Scientist: The target is a HigA family addiction module antidote protein from Alphaproteobacteria: MEAHGLSVTDAASHLGVTRQALTNLLTGKAGLSAEMAIRFEKVFGTRAQTLLKMQLSFELAQARANEDGIKVNPLAA

The starting nanobody, numbered sequentially along its chain, is: QLQLVESGGGLVQAGGSMRLSCAASRNIMFDTMGWHRQAPGKQRELVAKIFLDKTSYADSVKGRFTISRDNTKNTVYLQMNSLKVEDTAVYYCAAADMQGDFRYWGQGTQVTVSS

Predicted starting complex, target first:
Amino acid sequence: MEAHGLSVTDAASHLGVTRQALTNLLTGKAGLSAEMAIRFEKVFGTRAQTLLKMQLSFELAQARANEDGIKVNPLAA
Amino acid sequence: QLQLVESGGGLVQAGGSMRLSCAASRNIMFDTMGWHRQAPGKQRELVAKIFLDKTSYADSVKGRFTISRDNTKNTVYLQMNSLKVEDTAVYYCAAADMQGDFRYWGQGTQVTVSS
Repeated sequence: MEAHGLSVTDAASHLGVTRQALTNLLTGKAGLSAEMAIRFEKVFGTRAQTLLKMQLSFELAQARANEDGIKVNPLAA
Repeated sequence: QLQLVESGGGLVQAGGSMRLSCAASRNIMFDTMGWHRQAPGKQRELVAKIFLDKTSYADSVKGRFTISRDNTKNTVYLQMNSLKVEDTAVYYCAAADMQGDFRYWGQGTQVTVSS
């Protein structure tokens, strides 16, 4: 089964966003917003919650990889 | 600028199982990822692909192979069960854009199924 033959321009039109906004998302320059997740759900059928969970998992894993650099002042016991 | 590195190939007896891994150099959440294979003297064929939560398989592997991903590791897997001698091939991980053209390829990993 072949993937859809949508250009970035055509996909952006279906999503109701600018080509640049979609490109920023696809290249990682922007994160997936809740509104964009709903747009993807309406166009592609993948549930918005699933998309946001996928992004959350990636972002948390990346942050934990550099966890030692996150400095805090813990609360007293 | 996407680099793909396959691993997990090798020699296995018919009826056995093997899992291939494909590590990506960036987040592949929005890419269509696929596994292709090429046996000696044959054309390369798509085995499985995944986009978001949607998967598809070649008829020759349905029920035996499973494609999956782990977004925390930017990794795609191909679980191969009930392997047959005809599954012997070099397996390639590939990525396509939304147009469906596979443009990024790994260097391949050999899977050899002995009888």

Colleague: All structures and changes in binding here are computed, not measured.

Scientist: In the first round, does changing the binder's M to Q at position 29 and K to H at position 49 improve binding?

Colleague: No, predicted binding is worse. Binder M29 in CDR1 lies against the target's helical L51, M54 and Q55, while binder K49 hydrogen-bonds to the backbone of target E2. The variant has no reliable pose, but polar glutamine may suit that greasy patch poorly. The starting design remains our reference.

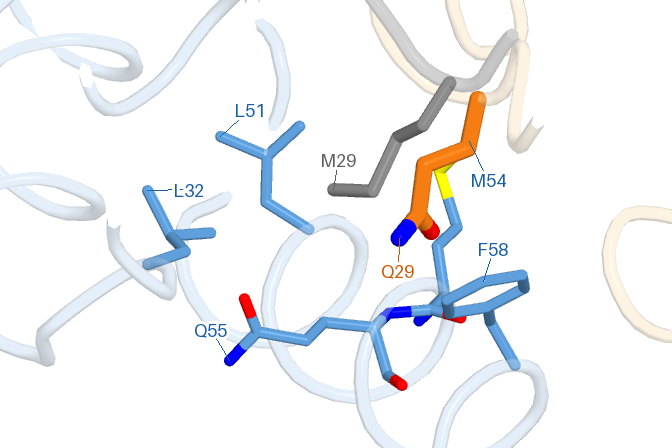
M to Q at binder position 29 on the earlier pose, with the old side chain gray, the new one orange and target residues including L51, M54 and Q55 blue. Throughout, dashed lines are the polar contacts of just the one model drawn; the text follows the consensus of the predictions, so the two can differ.

Scientist: Are F to M at position 51 and G to L at position 100 tolerated?

Colleague: No, affinity is predicted to fall. Binder F51 only grazes target F44, and binder G100 grazes target E2 and H4. Such faint contacts don't explain the loss.

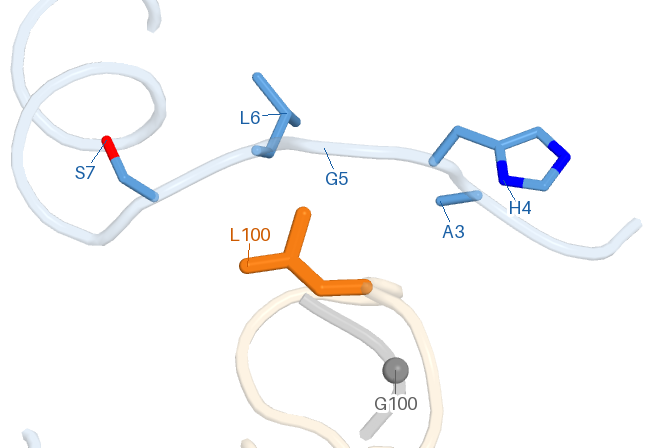
G to L at position 100, with target A3 through S7.

Scientist: If the reference acquires F to K at position 51 and S to I at position 56, which way does binding move?

Colleague: Downward, the prediction says. Binder S56 has no lasting contact to lose. Lysine could put a charge beside the target's nonpolar F44, though the variant's placement is uncertain.

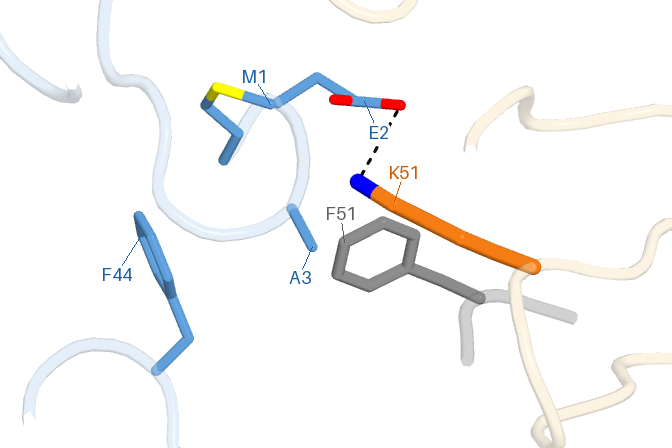
F to K at position 51, with target M1, E2, A3 and F44.

Scientist: Would skipping F to Y at position 30 with G to E at position 100 mean missing a better binder?

Colleague: No, computed binding declines. Binder F30 nestles among target L25, L26, L32 and F40. Burying tyrosine's hydroxyl there may be costly, but the glutamate could also contribute.

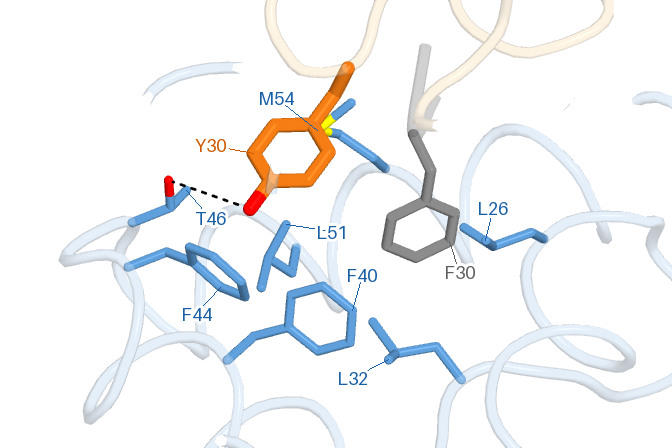
F to Y at position 30, with target residues including L26, L32 and F40.

Scientist: Does M to L at position 29 with F to Y at position 30 bind better?

Colleague: No, it's expected to bind worse. Leucine stays hydrophobic, but its branching might fit target L51 and M54 less well than flexible methionine. Its effect can't be separated from the tyrosine's.

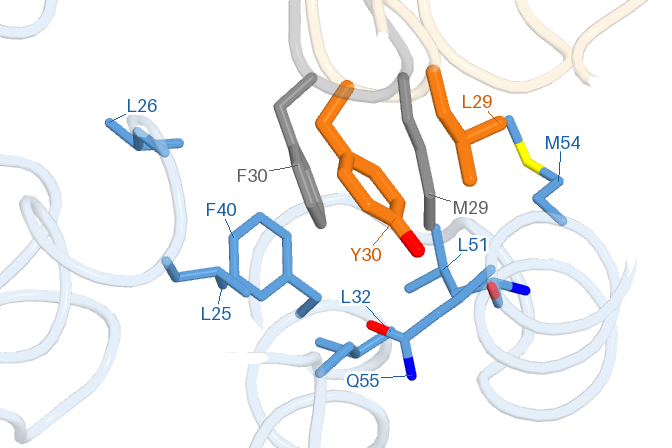
M to L at position 29 and F to Y at position 30 on the earlier pose, with target L26, F40, L51 and M54.

Scientist: Can the binder take M to T at position 29 and M to L at position 98 without losing affinity?

Colleague: No, modelled affinity drops. Binder M98 in CDR3 only brushes target L26. The new contacts are unresolved, but threonine may be too short to cover the helix as M29 does.

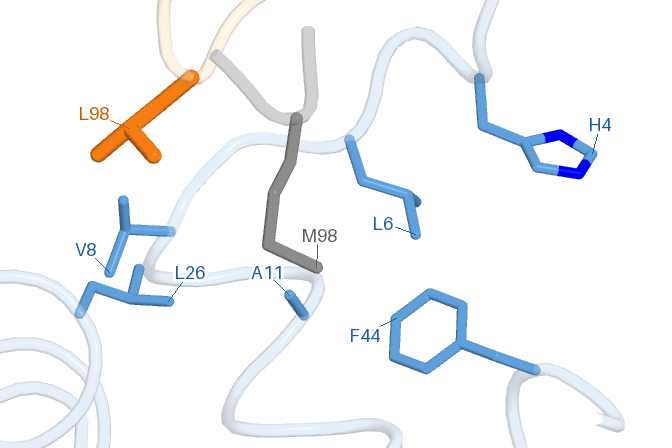
M to L at position 98 on the earlier pose, with target L6, V8, L26 and F44.

Scientist: Suppose F to Y at position 30 comes with Q to A at position 99. Where does binding go?

Colleague: Down, by prediction. Binder Q99 makes no stable contact, so suspicion again falls on a hydroxyl in the target's hydrophobic pocket, although alanine isn't cleared.

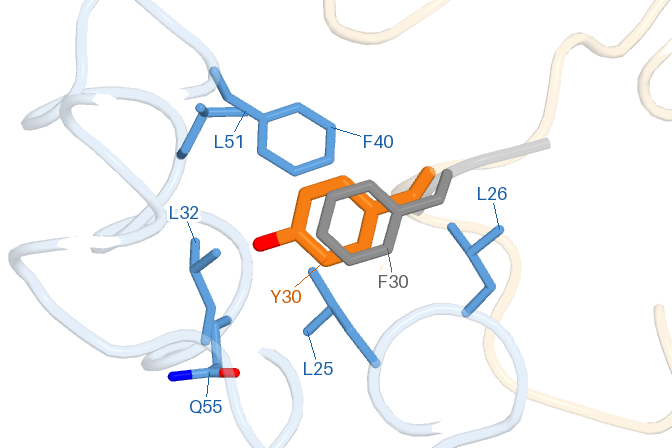
F to Y at position 30 on the earlier pose, with target L25, L26, L32 and F40.

Scientist: I'm tempted to drop M to Y at position 98 with Q to D at position 99. Would I miss an improvement?

Colleague: No, predicted binding weakens. These substitutions add bulk and charge where CDR3 hardly engages the target. Without a trustworthy pose, the cause stays open.

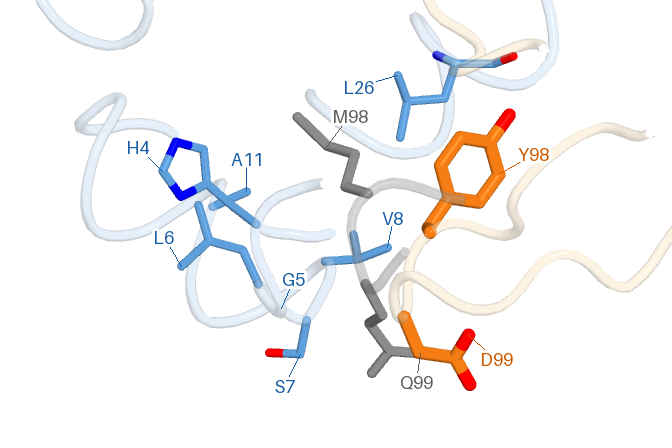
M to Y at position 98 and Q to D at position 99 on the earlier pose, with target H4 through V8 and L26.

Scientist: Do N to L at position 27 and L to Y at position 52 strengthen binding?

Colleague: No, it's computed to be weaker. Binder N27 rests on target F58, and binder L52 in CDR2 fits against target T46 and L51. A tyrosine ring might crowd that spot, but either substitution could be responsible.

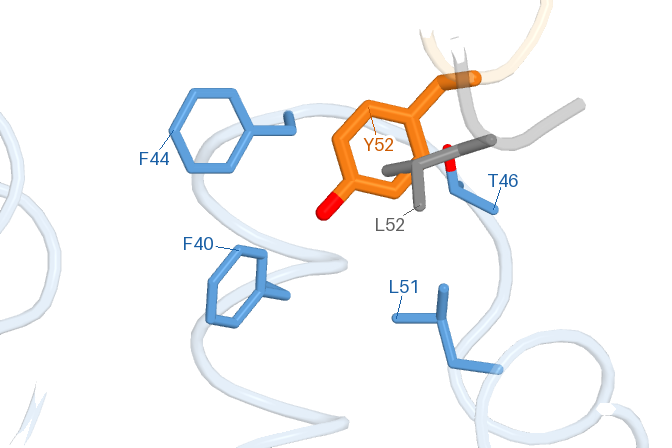
L to Y at position 52, with target F40, F44, T46 and L51.

Scientist: Does affinity survive N to M at position 27 and F to S at position 30?

Colleague: No, a loss is predicted. Small, polar serine probably can't fill the pocket that binder F30 occupies. Whether methionine still meets target F58 is unclear.

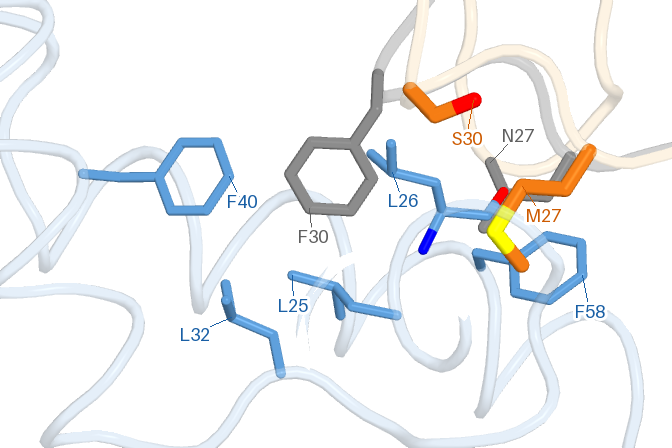
N to M at position 27 and F to S at position 30 on the earlier pose, with target L25, L26, L32, F40 and F58.

Scientist: With Q to R at position 99 and G to D at position 100, which way would binding move?

Colleague: Sharply upward in the prediction, making this the new reference. CDR3, previously loose against the target, now pairs backbone to backbone with a target loop. Binder R99 hydrogen-bonds with target G5 and L6 and leans on L6. Binder D100 pairs with target L6, makes a backbone hydrogen bond to H4 and touches S7.

Elsewhere, binder L46 reaches target M1, binder M98 meets target F40, and binder D101 bonds to the backbone of target G5. The gain plausibly comes from seating the loop, though neither substitution can be credited alone.

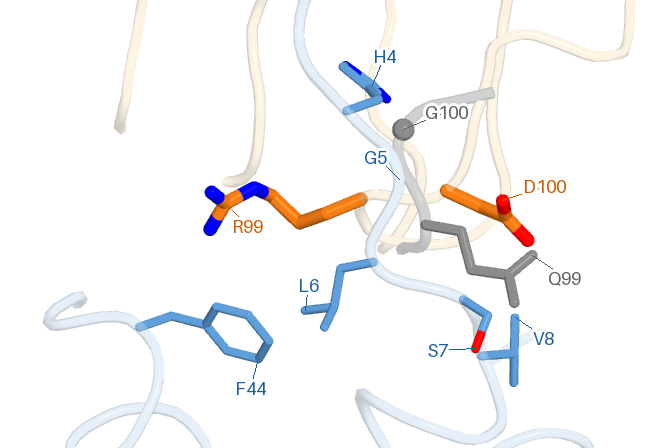
Q to R at position 99 and G to D at position 100, with the old binder laid onto the new pose beside target H4 through V8 and F44.

Scientist: If I leave out L to R at position 52 with D to L at position 97, am I passing up a better binder?

Colleague: No, expected binding falls steeply. Arginine would bring charge against target L51, which may be costly. Binder D97 only skims target V8, and the variant can't be placed reliably.

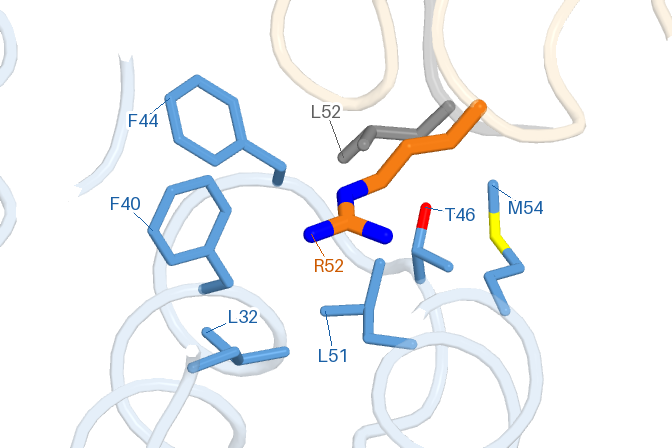
L to R at position 52 on the earlier pose, with target F40, F44, T46 and L51.

Scientist: Do F to Y at position 30 and K to V at position 49 help?

Colleague: No, predicted binding is far worse. In this reference binder K49 lies against target H4, which short valine may not reach. Tyrosine raises the same concern about a buried hydroxyl.

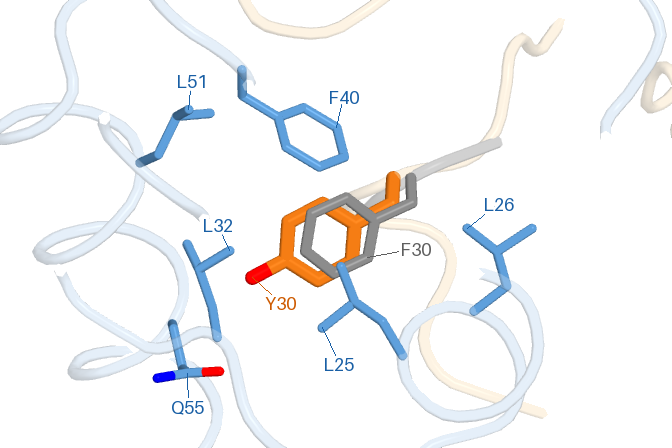
F to Y at position 30 on the earlier pose, with target L25, L26, L32 and F40.

Scientist: Are D to E at position 97 and R to L at position 99 tolerated?

Colleague: Yes, and predicted affinity even improves, so this becomes the reference. Binder L99 keeps the backbone bonds with target G5 and L6, and its side chain now meets target F44 as well as L6. That suggests nonpolar contact matters more here than arginine's charge.

Binder E97 only brushes target V8 and L26, but may contribute. The gain comes despite binder L46 leaving target M1 and binder D100 leaving target S7.

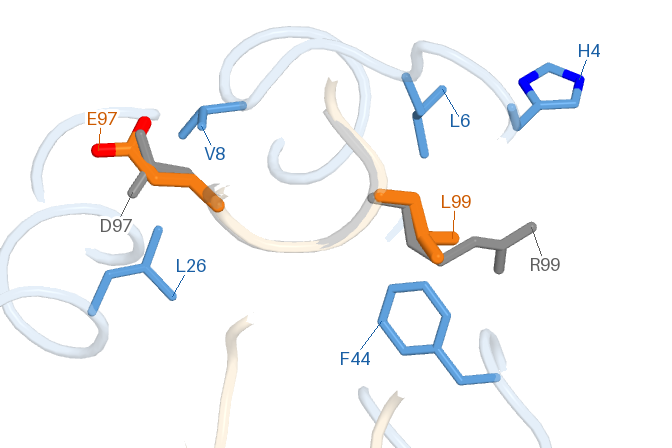
D to E at position 97 and R to L at position 99, with target H4, L6, V8, L26 and F44.

Scientist: If this reference takes D to H at position 53 and L to W at position 99, where does binding head?

Colleague: Far downward, as modelled, with no dependable pose. Histidine may break binder D53's hydrogen bond to target T46, and tryptophan may be too bulky beside target L6 and F44 to preserve the backbone pairing.

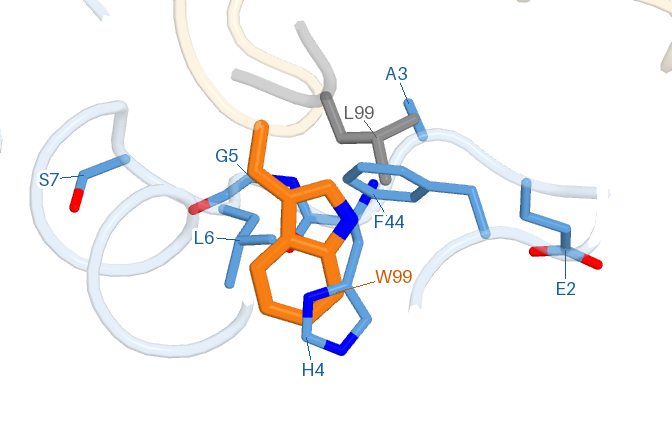
L to W at position 99 on the earlier pose, with target G5, L6 and F44.

Scientist: Would discarding L to N at position 99 with D to G at position 100 cost me a better binder?

Colleague: No, computed binding declines. Both positions lose their backbone pairing and merely graze target S7, although binder M98 gains contact with target A11 and L22. Asparagine lacks leucine's greasy surface, and glycine may loosen the loop.

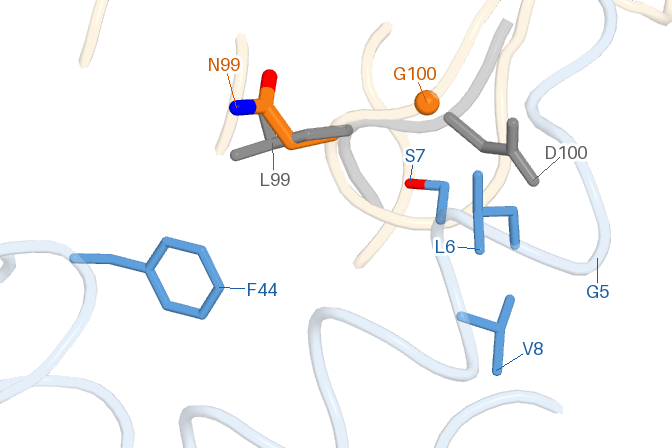
L to N at position 99 and D to G at position 100, with target G5 through V8 and F44.

Scientist: Which design comes out best overall?

Colleague: The one carrying D to E at position 97, Q to L at position 99 and G to D at position 100. It's predicted to bind far better than the start, with moderate confidence in its interface: QLQLVESGGGLVQAGGSMRLSCAASRNIMFDTMGWHRQAPGKQRELVAKIFLDKTSYADSVKGRFTISRDNTKNTVYLQMNSLKVEDTAVYYCAAAEMLDDFRYWGQGTQVTVSS

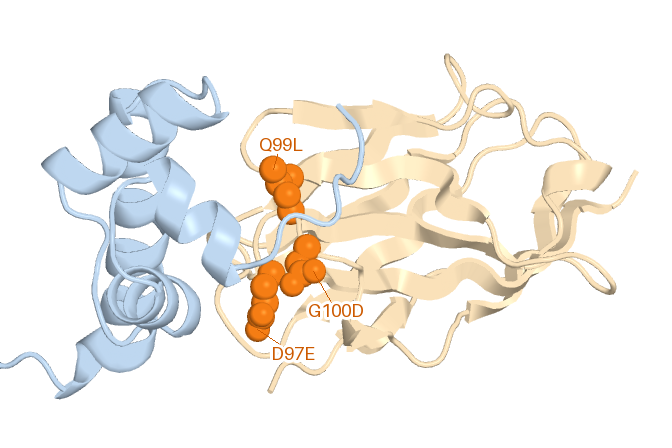
The whole final complex, with the target pale blue, the binder pale orange and side chains that differ from the start as orange spheres.

Scientist: So what does this target want from a binder?

Colleague: The predictions favor hydrophobic side chains against its helices and backbone pairing with its G5 and L6. In CDR1, that means flexible M29 against target L51 and M54, and F30 in the pocket of target L25, L26, L32 and F40. In CDR2, nonpolar F51 and L52 cover target F44, while binder K49 and D53 hydrogen-bond to target E2 and T46, respectively. In CDR3, they favor M98 against target L26, F40 and F44, then a medium-sized nonpolar L99 alongside D100.

They disfavor variants with a hydroxyl at binder position 30, polar residues at 29, charge or extra bulk at 52, or tryptophan or asparagine at 99. Since the substitutions all come in pairs, each of those preferences remains an inference.